The target is a MarR family transcriptional regulator from Eubacteriales.

Target sequence: MKTAKGAEISSLLKEINHELNNKLKCSFKDSELTIPQINALKILYSNKKMKLTELSQEMKLANSTVSGIVDRLEQQGLVERVRSHEDKRIVYLILSPKTDDIKDDIHDTVNEYLASLVSKGSEEEINDVVKGLKTLKDLLNR

Starting minibinder sequence: MSEKIKEIQEKILKMPIKEFFEYFFEVENNPDKKDDLEAIRIVTQQQLGVTNKFGVLLSLASF

Computed backbone of the complex, before any changes:
Amino acid sequence: MKTAKGAEISSLLKEINHELNNKLKCSFKDSELTIPQINALKILYSNKKMKLTELSQEMKLANSTVSGIVDRLEQQGLVERVRSHEDKRIVYLILSPKTDDIKDDIHDTVNEYLASLVSKGSEEEINDVVKGLKTLKDLLNR
Amino acid sequence: MSEKIKEIQEKILKMPIKEFFEYFFEVENNPDKKDDLEAIRIVTQQQLGVTNKFGVLLSLASF
């Protein structure tokens, strides 16, 4: 019946979401990073280099709060302060290369988990999963 | 906005991500923790642009 199938789909989504959340949470189990620290890294990744005041505006946090966030990121080797060659009074914030390692580790954890599922299943089983997910996505957009 | 919700927001902003997810899991199904859940929604919307738990995890895992 349609009502019973709706309940079954809801239960499956909840169970699947729970399992994926547990795997993603494990990616952060040794991380001391906070939500605003990740946000700062994402904004710097998109903008390449920024003044502290510009970063604070993007984060919608006070300059003093963002200064503390940046200090922690610099201590962790994830952000660098560099002086402008054109005007030595100007200091820019940039990502250090070490940040790419952290980003790759997080992405790799999720992708490796999903890839391990693919390697454990038959091609037919994986095609069924992909087809079902695409069908659900299509139904949600109608 | 209540002062209680603002105090919770400030605590959330300082939480390591691993502690945040433990807190989020405890709060999300507890009807007595509505203020905590609202603070989580405000912080995650402000800093990540999403509010649901899976979207938060994915947002933190992508940049």

Nothing here was measured: all structures and effects on binding are computational predictions.

## Design 1

In p.Leu60His/p.Ala61Leu, neighbours in the binder's fourth helix change. Leu60 rests against target Phe28 and Ile38, and the Ala61 backbone hydrogen-bonds to target His107. Under these mutations, the interface is predicted to weaken, so the starting design is kept.

His60 retains its partners and adds target Ile106, while binder Leu61 meets target Phe28, Ile106 and Val110 but loses the hydrogen bond. Polar histidine may suit these oily surroundings poorly.

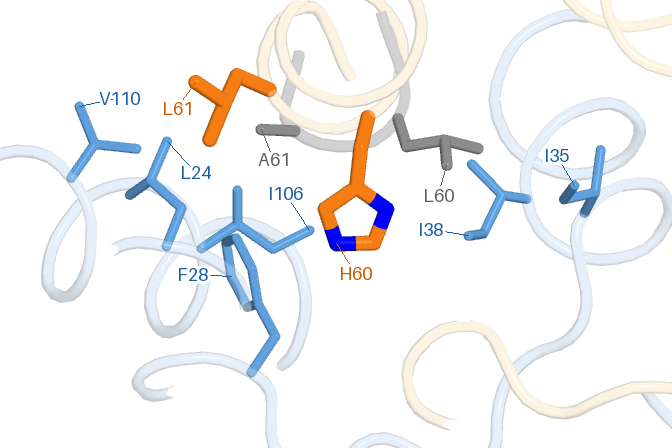
The p.Leu60His/p.Ala61Leu sites, with old side chains gray, new ones orange, and target residues including Phe28, Ile38, Ile106 and Val110 blue. Dashes in these pictures mark polar contacts in a single prediction; the discussion ignores those that don't recur across predictions.

## Design 2

The pair p.Leu48Asn/p.Leu60Phe replaces binder Leu48, which touches target Ile35, and Leu60, beside target Phe28 and Ile38. The prediction is that it leaves the binder holding less tightly.

Asn48 only grazes target Lys42, and Phe60 trades target Phe28 for Ile35. Binder Gln46 and Gln47 lose their hydrogen bonds to the target backbone, suggesting a disturbed fit beyond the mutated sites.

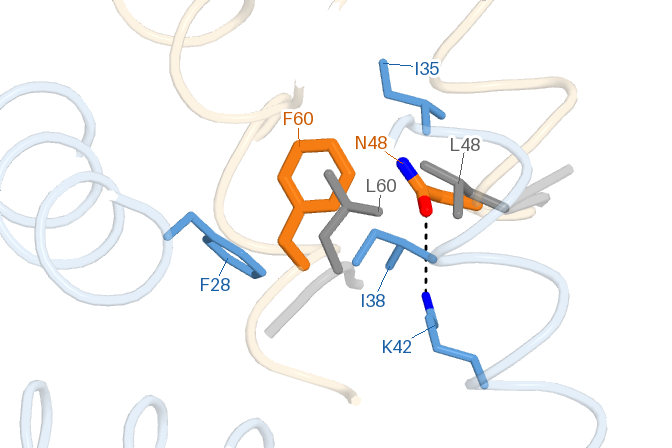
The p.Leu48Asn/p.Leu60Phe sites with target Phe28, Ile35, Ile38 and Lys42.

## Design 3

Before p.Lys14Arg/p.Ile17Val, binder Lys14 grazes target Thr34, and Ile17 nestles among target Phe28, Leu33, Thr34 and Ile38. Introduced into the starting design, the pair produces essentially no change in computed binding and is not adopted.

Arg14 remains peripheral. Val17 touches target Phe28, Thr34 and Ile35 and preserves the backbone hydrogen bond with target Leu33, so a smaller branched side chain seems tolerable.

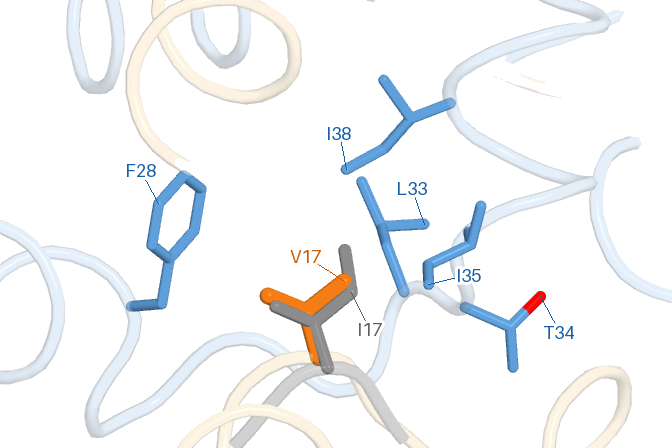
Mutation p.Ile17Val amid target Phe28, Leu33, Thr34, Ile35 and Ile38.

## Design 4

In p.Leu58Tyr/p.Phe63Trp, binder Leu58 starts with no lasting target contact, while the terminal Phe63 lies against target Leu41, Lys42, Thr99 and Lys103. Note that this pair is expected to strengthen the complex. Both mutations are carried forward.

Trp63 keeps those partners, reaches target Tyr45 and makes a backbone hydrogen bond to target Lys103. Tyr58 merely brushes target Leu24. The larger indole ring is the likelier contributor, although the mutations are not tested separately.

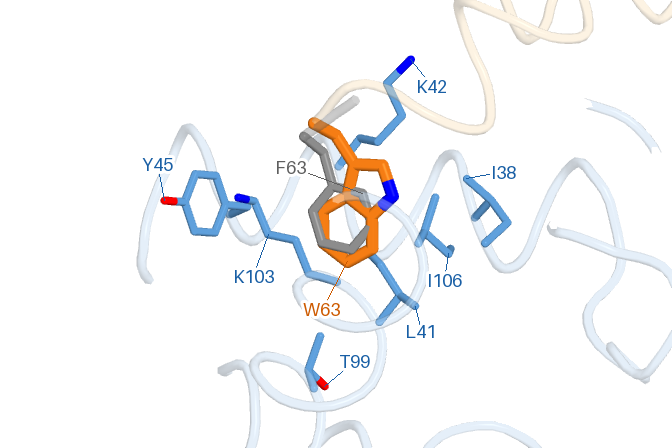
Mutation p.Phe63Trp with target residues including Leu41, Lys42, Tyr45, Thr99 and Lys103.

## Design 5

The pair p.Leu13Ala/p.Trp63Phe shortens binder Leu13, which touches target Pro36, and removes the indole beside target Tyr45. Under these mutations, the modelled interface becomes weaker than that of the best design so far.

Ala13 still meets Pro36 and adds a backbone hydrogen bond to target Thr34. Phe63 keeps the bond to target Lys103 but loses Tyr45. This supports a role for tryptophan's reach, though position 13 may also contribute.

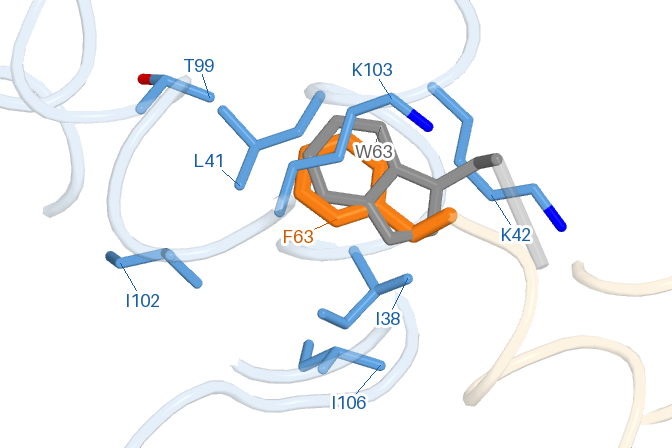
Mutation p.Trp63Phe with target residues including Leu41, Lys42, Thr99 and Lys103.

## Design 6

With p.Pro16Thr/p.Phe25Glu, the binder changes a loop proline touching target Glu32 and a second-helix phenylalanine that now lacks any steady target contact. In the model, this leaves the binder gripping more tightly, and it becomes the best design so far.

Thr16 stays against Glu32, while binder Glu25 forms a salt bridge with target Lys25. Binder Leu57 also gains target Phe28. Charge pairing, a more adaptable loop, or both could explain the gain.

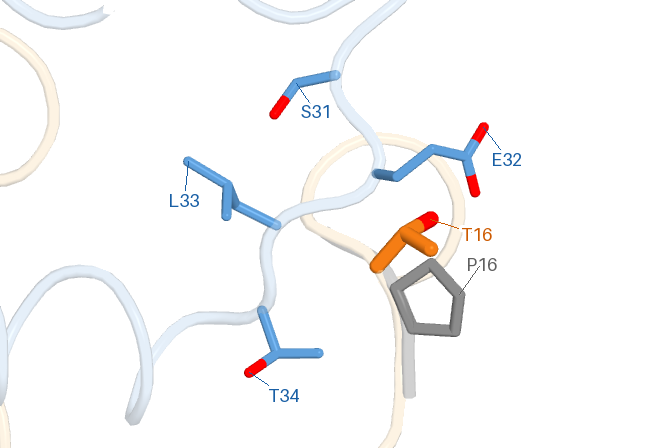
Mutation p.Pro16Thr beside target Ser31, Glu32, Leu33 and Thr34.

## Design 7

The pair p.Leu13Met/p.Lys53Arg alters binder residues touching target Pro36 and Asn21, respectively. Introduced into the best design so far, it produces about the same predicted binding and is set aside.

Met13 keeps Pro36 and adds target Leu61, whereas Arg53 scarcely reaches Asn21. Both substitutions conserve side-chain character, and their small effects may cancel.

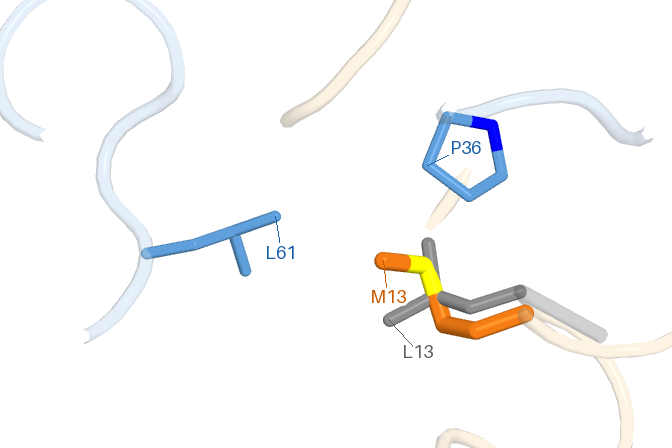
Mutation p.Leu13Met beside target Pro36 and Leu61.

## Design 8

Next comes p.Gln46Leu/p.Phe54Ile. Binder Gln46 hydrogen-bonds to the backbone of target Lys60. Binder Phe54 covers target Leu20 and Leu24, and its backbone bonds to target Asn21. Note that the pair is expected to weaken the complex greatly.

Both replacements make only glancing contact, and binder Gln47 loses target Ile35 and its side-chain bond to target Asn39. Loosening a polar patch and a hydrophobic patch together plausibly explains the size of the loss.

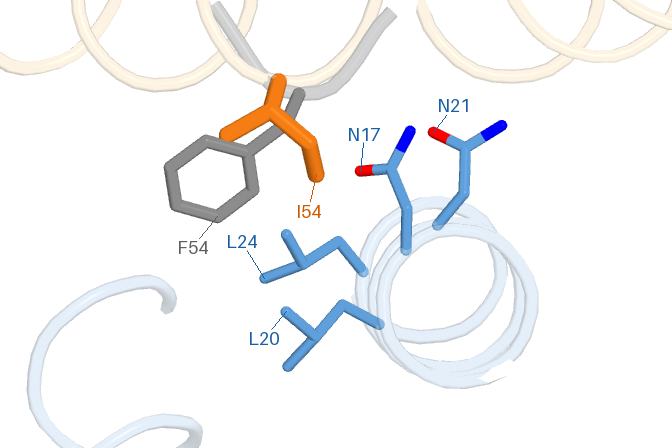
Mutation p.Phe54Ile with target Asn17, Leu20, Asn21 and Leu24.

## Design 9

In p.Gln47Thr/p.Phe54Ile, the same ring is removed along with binder Gln47, which touches target Ile35 and hydrogen-bonds to target Asn39 and the Met59 backbone. Under these mutations, the interface is predicted to become weaker.

Ile54 maintains contact with target Leu20 and Leu24 this time, but Thr47 retains only its backbone bond to Asn39. Binder Gln46 also releases target Lys60. Threonine is probably too short to reproduce glutamine's network.

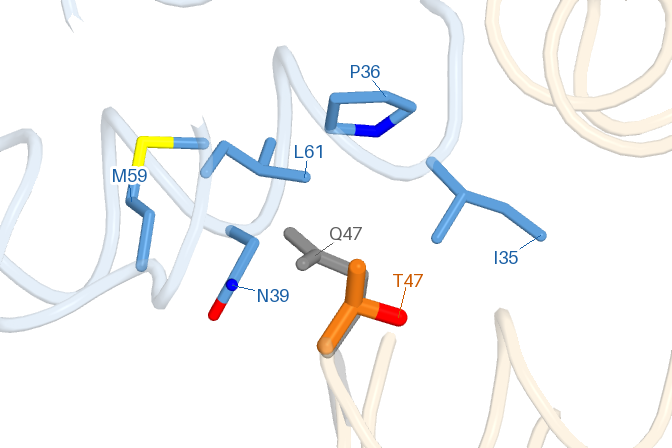
Mutation p.Gln47Thr with target Ile35, Pro36, Asn39, Met59 and Leu61.

## Design 10

The pair p.Leu13Tyr/p.Gln47Gly enlarges the binder residue on target Pro36 and deletes the side chain bridging target Asn39 and Met59. By prediction, it leaves the binder attached far less tightly.

Tyr13 adds target Thr65, but Gly47 hardly meets Asn39, and binder Gln46 again releases target Lys60. Both replacements of Gln47 thus accompany losses, suggesting that it organises this polar patch. Glycine may also destabilise the third helix.

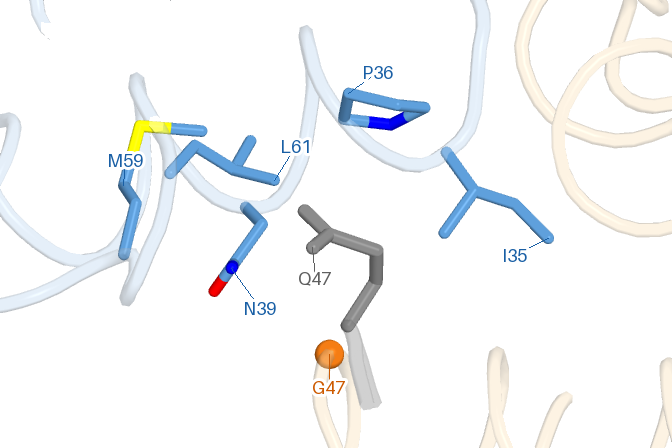
Mutation p.Gln47Gly with target Ile35, Pro36, Asn39, Met59 and Leu61.

## Design 11

Charges are reversed in p.Lys18Glu/p.Glu25Lys. Binder Lys18 skims target Phe28 and Lys29, and binder Glu25 pairs with target Lys25. Introduced into the best design so far, the swap produces no appreciable change in computed binding and is not kept.

Glu18 remains marginal, and the binder's new Lys25 finds no steady partner. The salt bridge therefore appears dispensable, unless Glu18 compensates, which cautions against crediting it alone for Design 6.

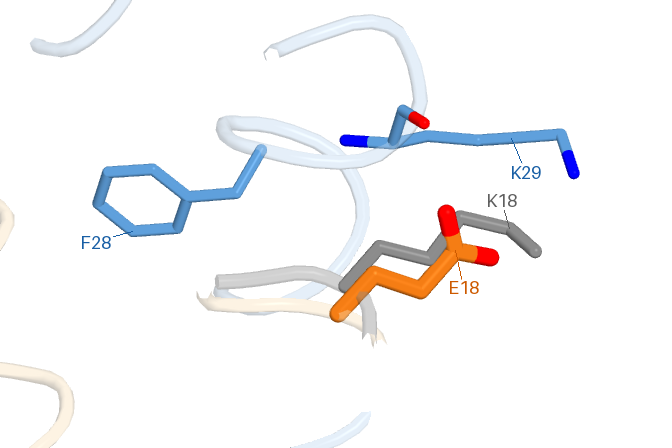
Mutation p.Lys18Glu near target Phe28 and Lys29.

## Design 12

Before p.Asn29Trp/p.Lys53Gln, binder loop residue Asn29 has no persistent target contact, and Lys53 leans on target Asn21. Note that these mutations are expected to weaken the complex substantially.

Trp29 reaches target Lys14, while Gln53 nearly leaves Asn21. The binder's first helix gains contacts, including target Thr65 and Ile69, but its Gln47 loses target Ile35. The binder may have shifted, although the contacts do not clearly explain so large a loss.

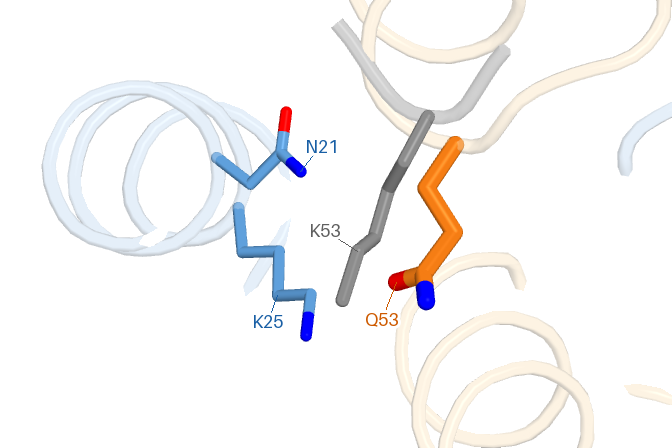
Mutation p.Lys53Gln near target Asn21 and Lys25.

## Design 13

The pair p.Met15Phe/p.Lys53Gly replaces binder Met15, at the fringe of target Leu33, Thr34 and Ile35, and the lysine on target Asn21. Under these mutations, the computed interface becomes weaker.

Phe15 stays at the fringe, and Gly53 exchanges the Asn21 contact for a backbone hydrogen bond to target Asn17. Binder Ile17 and Gln46 also lose interactions. Glycine may make the fourth helix a less stable support.

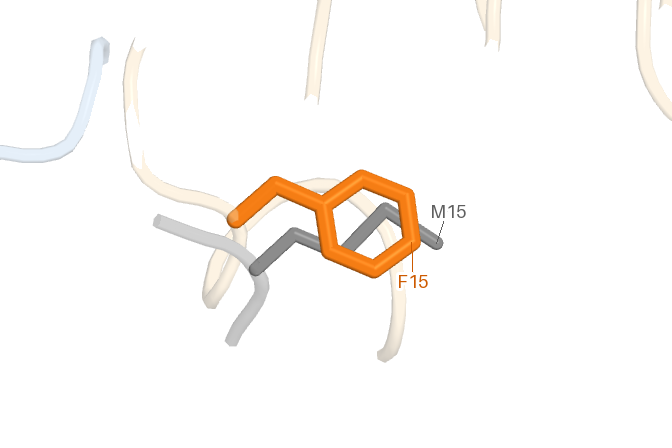
Mutation p.Met15Phe, with no target residue near enough to appear.

## Design 14

In p.Ile17Phe/p.Glu25Asp, the binder's isoleucine among target Phe28, Leu33, Thr34 and Ile38 grows, while its partner for target Lys25 shortens. The model indicates that this leaves the binder holding less tightly.

Asp25 preserves the salt bridge, but Phe17 trades target Phe28 for Ile35, and binder Leu60 loses both. Since valine seemed tolerable at position 17, the ring may be too bulky for this hydrophobic cluster.

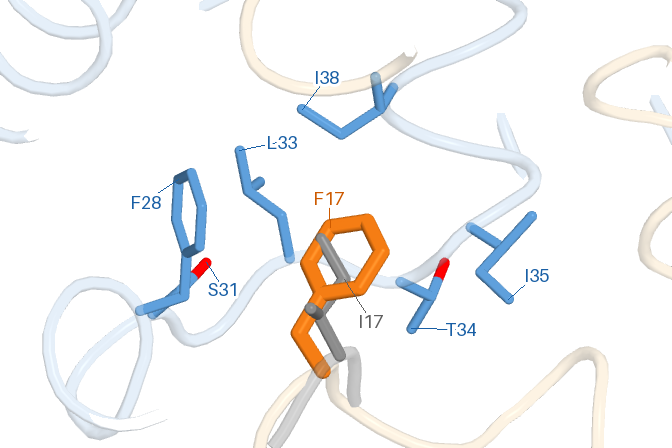
Mutation p.Ile17Phe with target residues including Phe28, Leu33, Ile35 and Ile38.

## Design 15

The pair p.Leu57Asp/p.Ser62Gln changes binder Leu57, which spans target Asn21, Leu24, Lys25 and Phe28, and Ser62, which grazes target Lys42. Introduced into the best design so far, it produces a predicted loss in binding.

Asp57 retains only Asn21, Gln62 has no stable partner, and binder Phe54 loses target Leu20. A short, charged side chain is probably a poor match for the nonpolar surface that leucine covered.

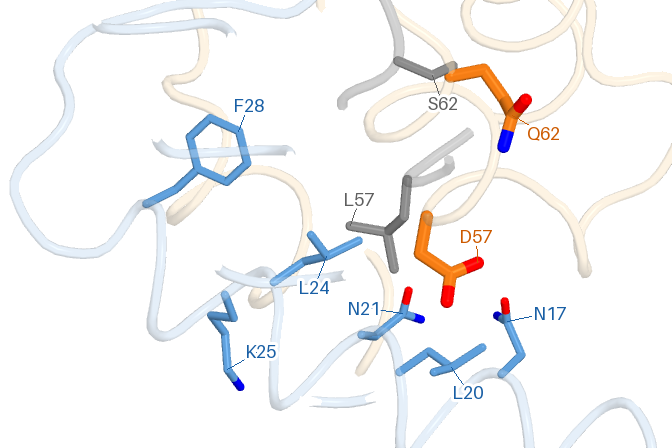
The p.Leu57Asp/p.Ser62Gln sites with target residues including Asn21, Leu24, Lys25 and Phe28.

## Design 16

With p.Glu25Tyr/p.Phe54Met, the binder exchanges the glutamate paired with target Lys25 and the ring on target Leu20 and Leu24. Note that the complex is expected to remain about as strong, so neither mutation is retained.

Tyr25 lies against Lys25 without a salt bridge, and Met54 touches both leucines. Flexible, hydrophobic methionine apparently can stand in for the ring.

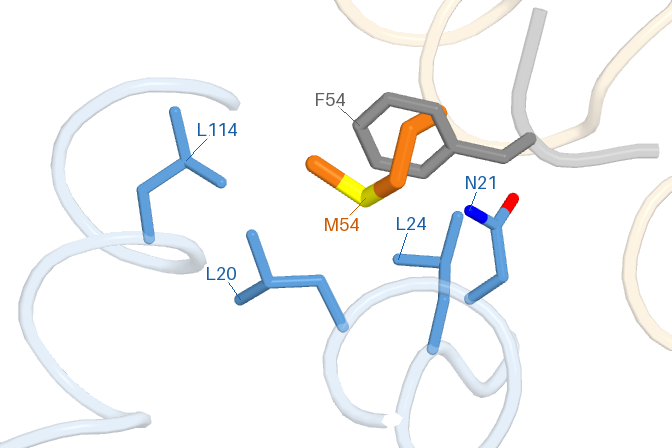
Mutation p.Phe54Met with target Leu20, Asn21, Leu24 and Leu114.

## Design 17

Before p.Gln46Asn/p.Ala61Leu, binder Gln46 bonds to the backbone of target Lys60, and Ala61 now touches target Phe28. Under these mutations, the modelled interface becomes neither clearly stronger nor weaker, and they are set aside.

Asn46 touches Lys60 without the hydrogen bond. Binder Leu61 adds target Leu24 and Val110, but Phe54 loses target Leu24 and Trp63 loses target Tyr45. The added hydrophobic contact may simply offset these losses.

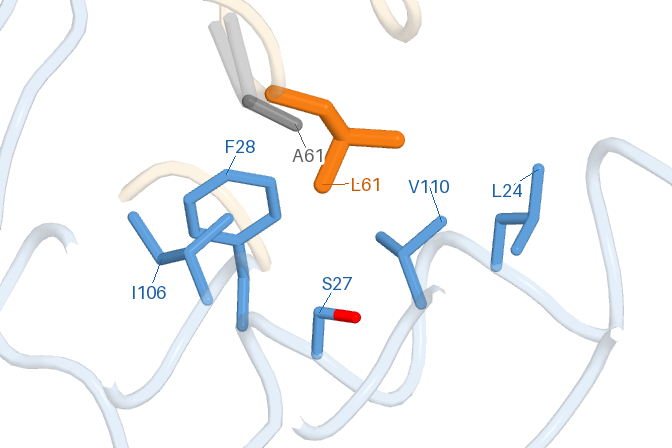
Mutation p.Ala61Leu with target Leu24, Ser27, Phe28, Ile106 and Val110.

## Design 18

Both binder residues changed in p.Phe21Tyr/p.Glu25Leu lie against target Lys25. The pair is predicted to leave the binder bound less tightly.

Tyr21 and Leu25 only brush the target, and binder Leu57 loses target Asn21 and Lys25. Because other designs give up the salt bridge at little apparent cost, looser packing is the likelier explanation.

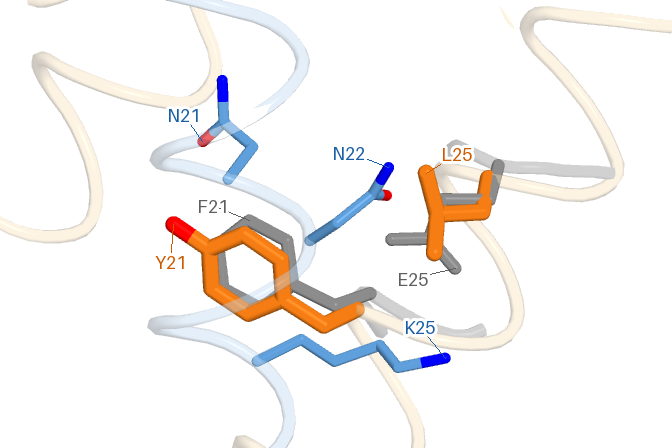
The p.Phe21Tyr/p.Glu25Leu sites with target Asn21, Asn22 and Lys25.

## What the target wants

The best design overall is Design 6, which carries p.Pro16Thr/p.Phe25Glu/p.Leu58Tyr/p.Phe63Trp. It is predicted to bind far better than the starting design, and its interface is modelled with confidence.

Final sequence: MSEKIKEIQEKILKMTIKEFFEYFEEVENNPDKKDDLEAIRIVTQQQLGVTNKFGVLYSLASW

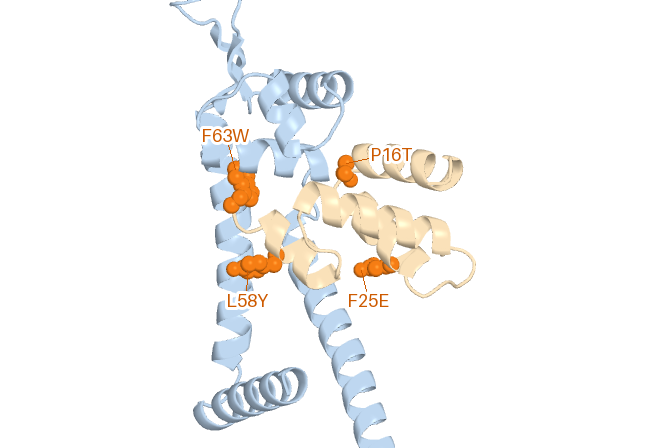
The whole final complex, with the target pale blue, the binder pale orange and side chains that differ from the start as orange spheres.

Because mutations come in pairs, preferences at single positions are inferences. The predictions favor hydrophobic coverage of target Leu20, Leu24, Phe28, Ile35 and Ile38. The binder supplies it with isoleucine or valine at 17, phenylalanine or methionine at 54, and leucines at 48, 57 and 60. At its end, tryptophan at 63 extends the interface to target Tyr45.

They also favor glutamine at binder position 47, long enough to hydrogen-bond to target Asn39 and the Met59 backbone, and lysine or arginine at 53 near target Asn21. Binder Thr16 and Glu25 are favored together, although the salt bridge seems optional.

The predictions argue against polar or charged side chains at binder positions 48, 57 and 60, aromatic rings at 17 and 60, isoleucine at 54, and shortening 47 or 53. They give little reason to seek new contacts at the edge of the interface when the central ones loosen in exchange.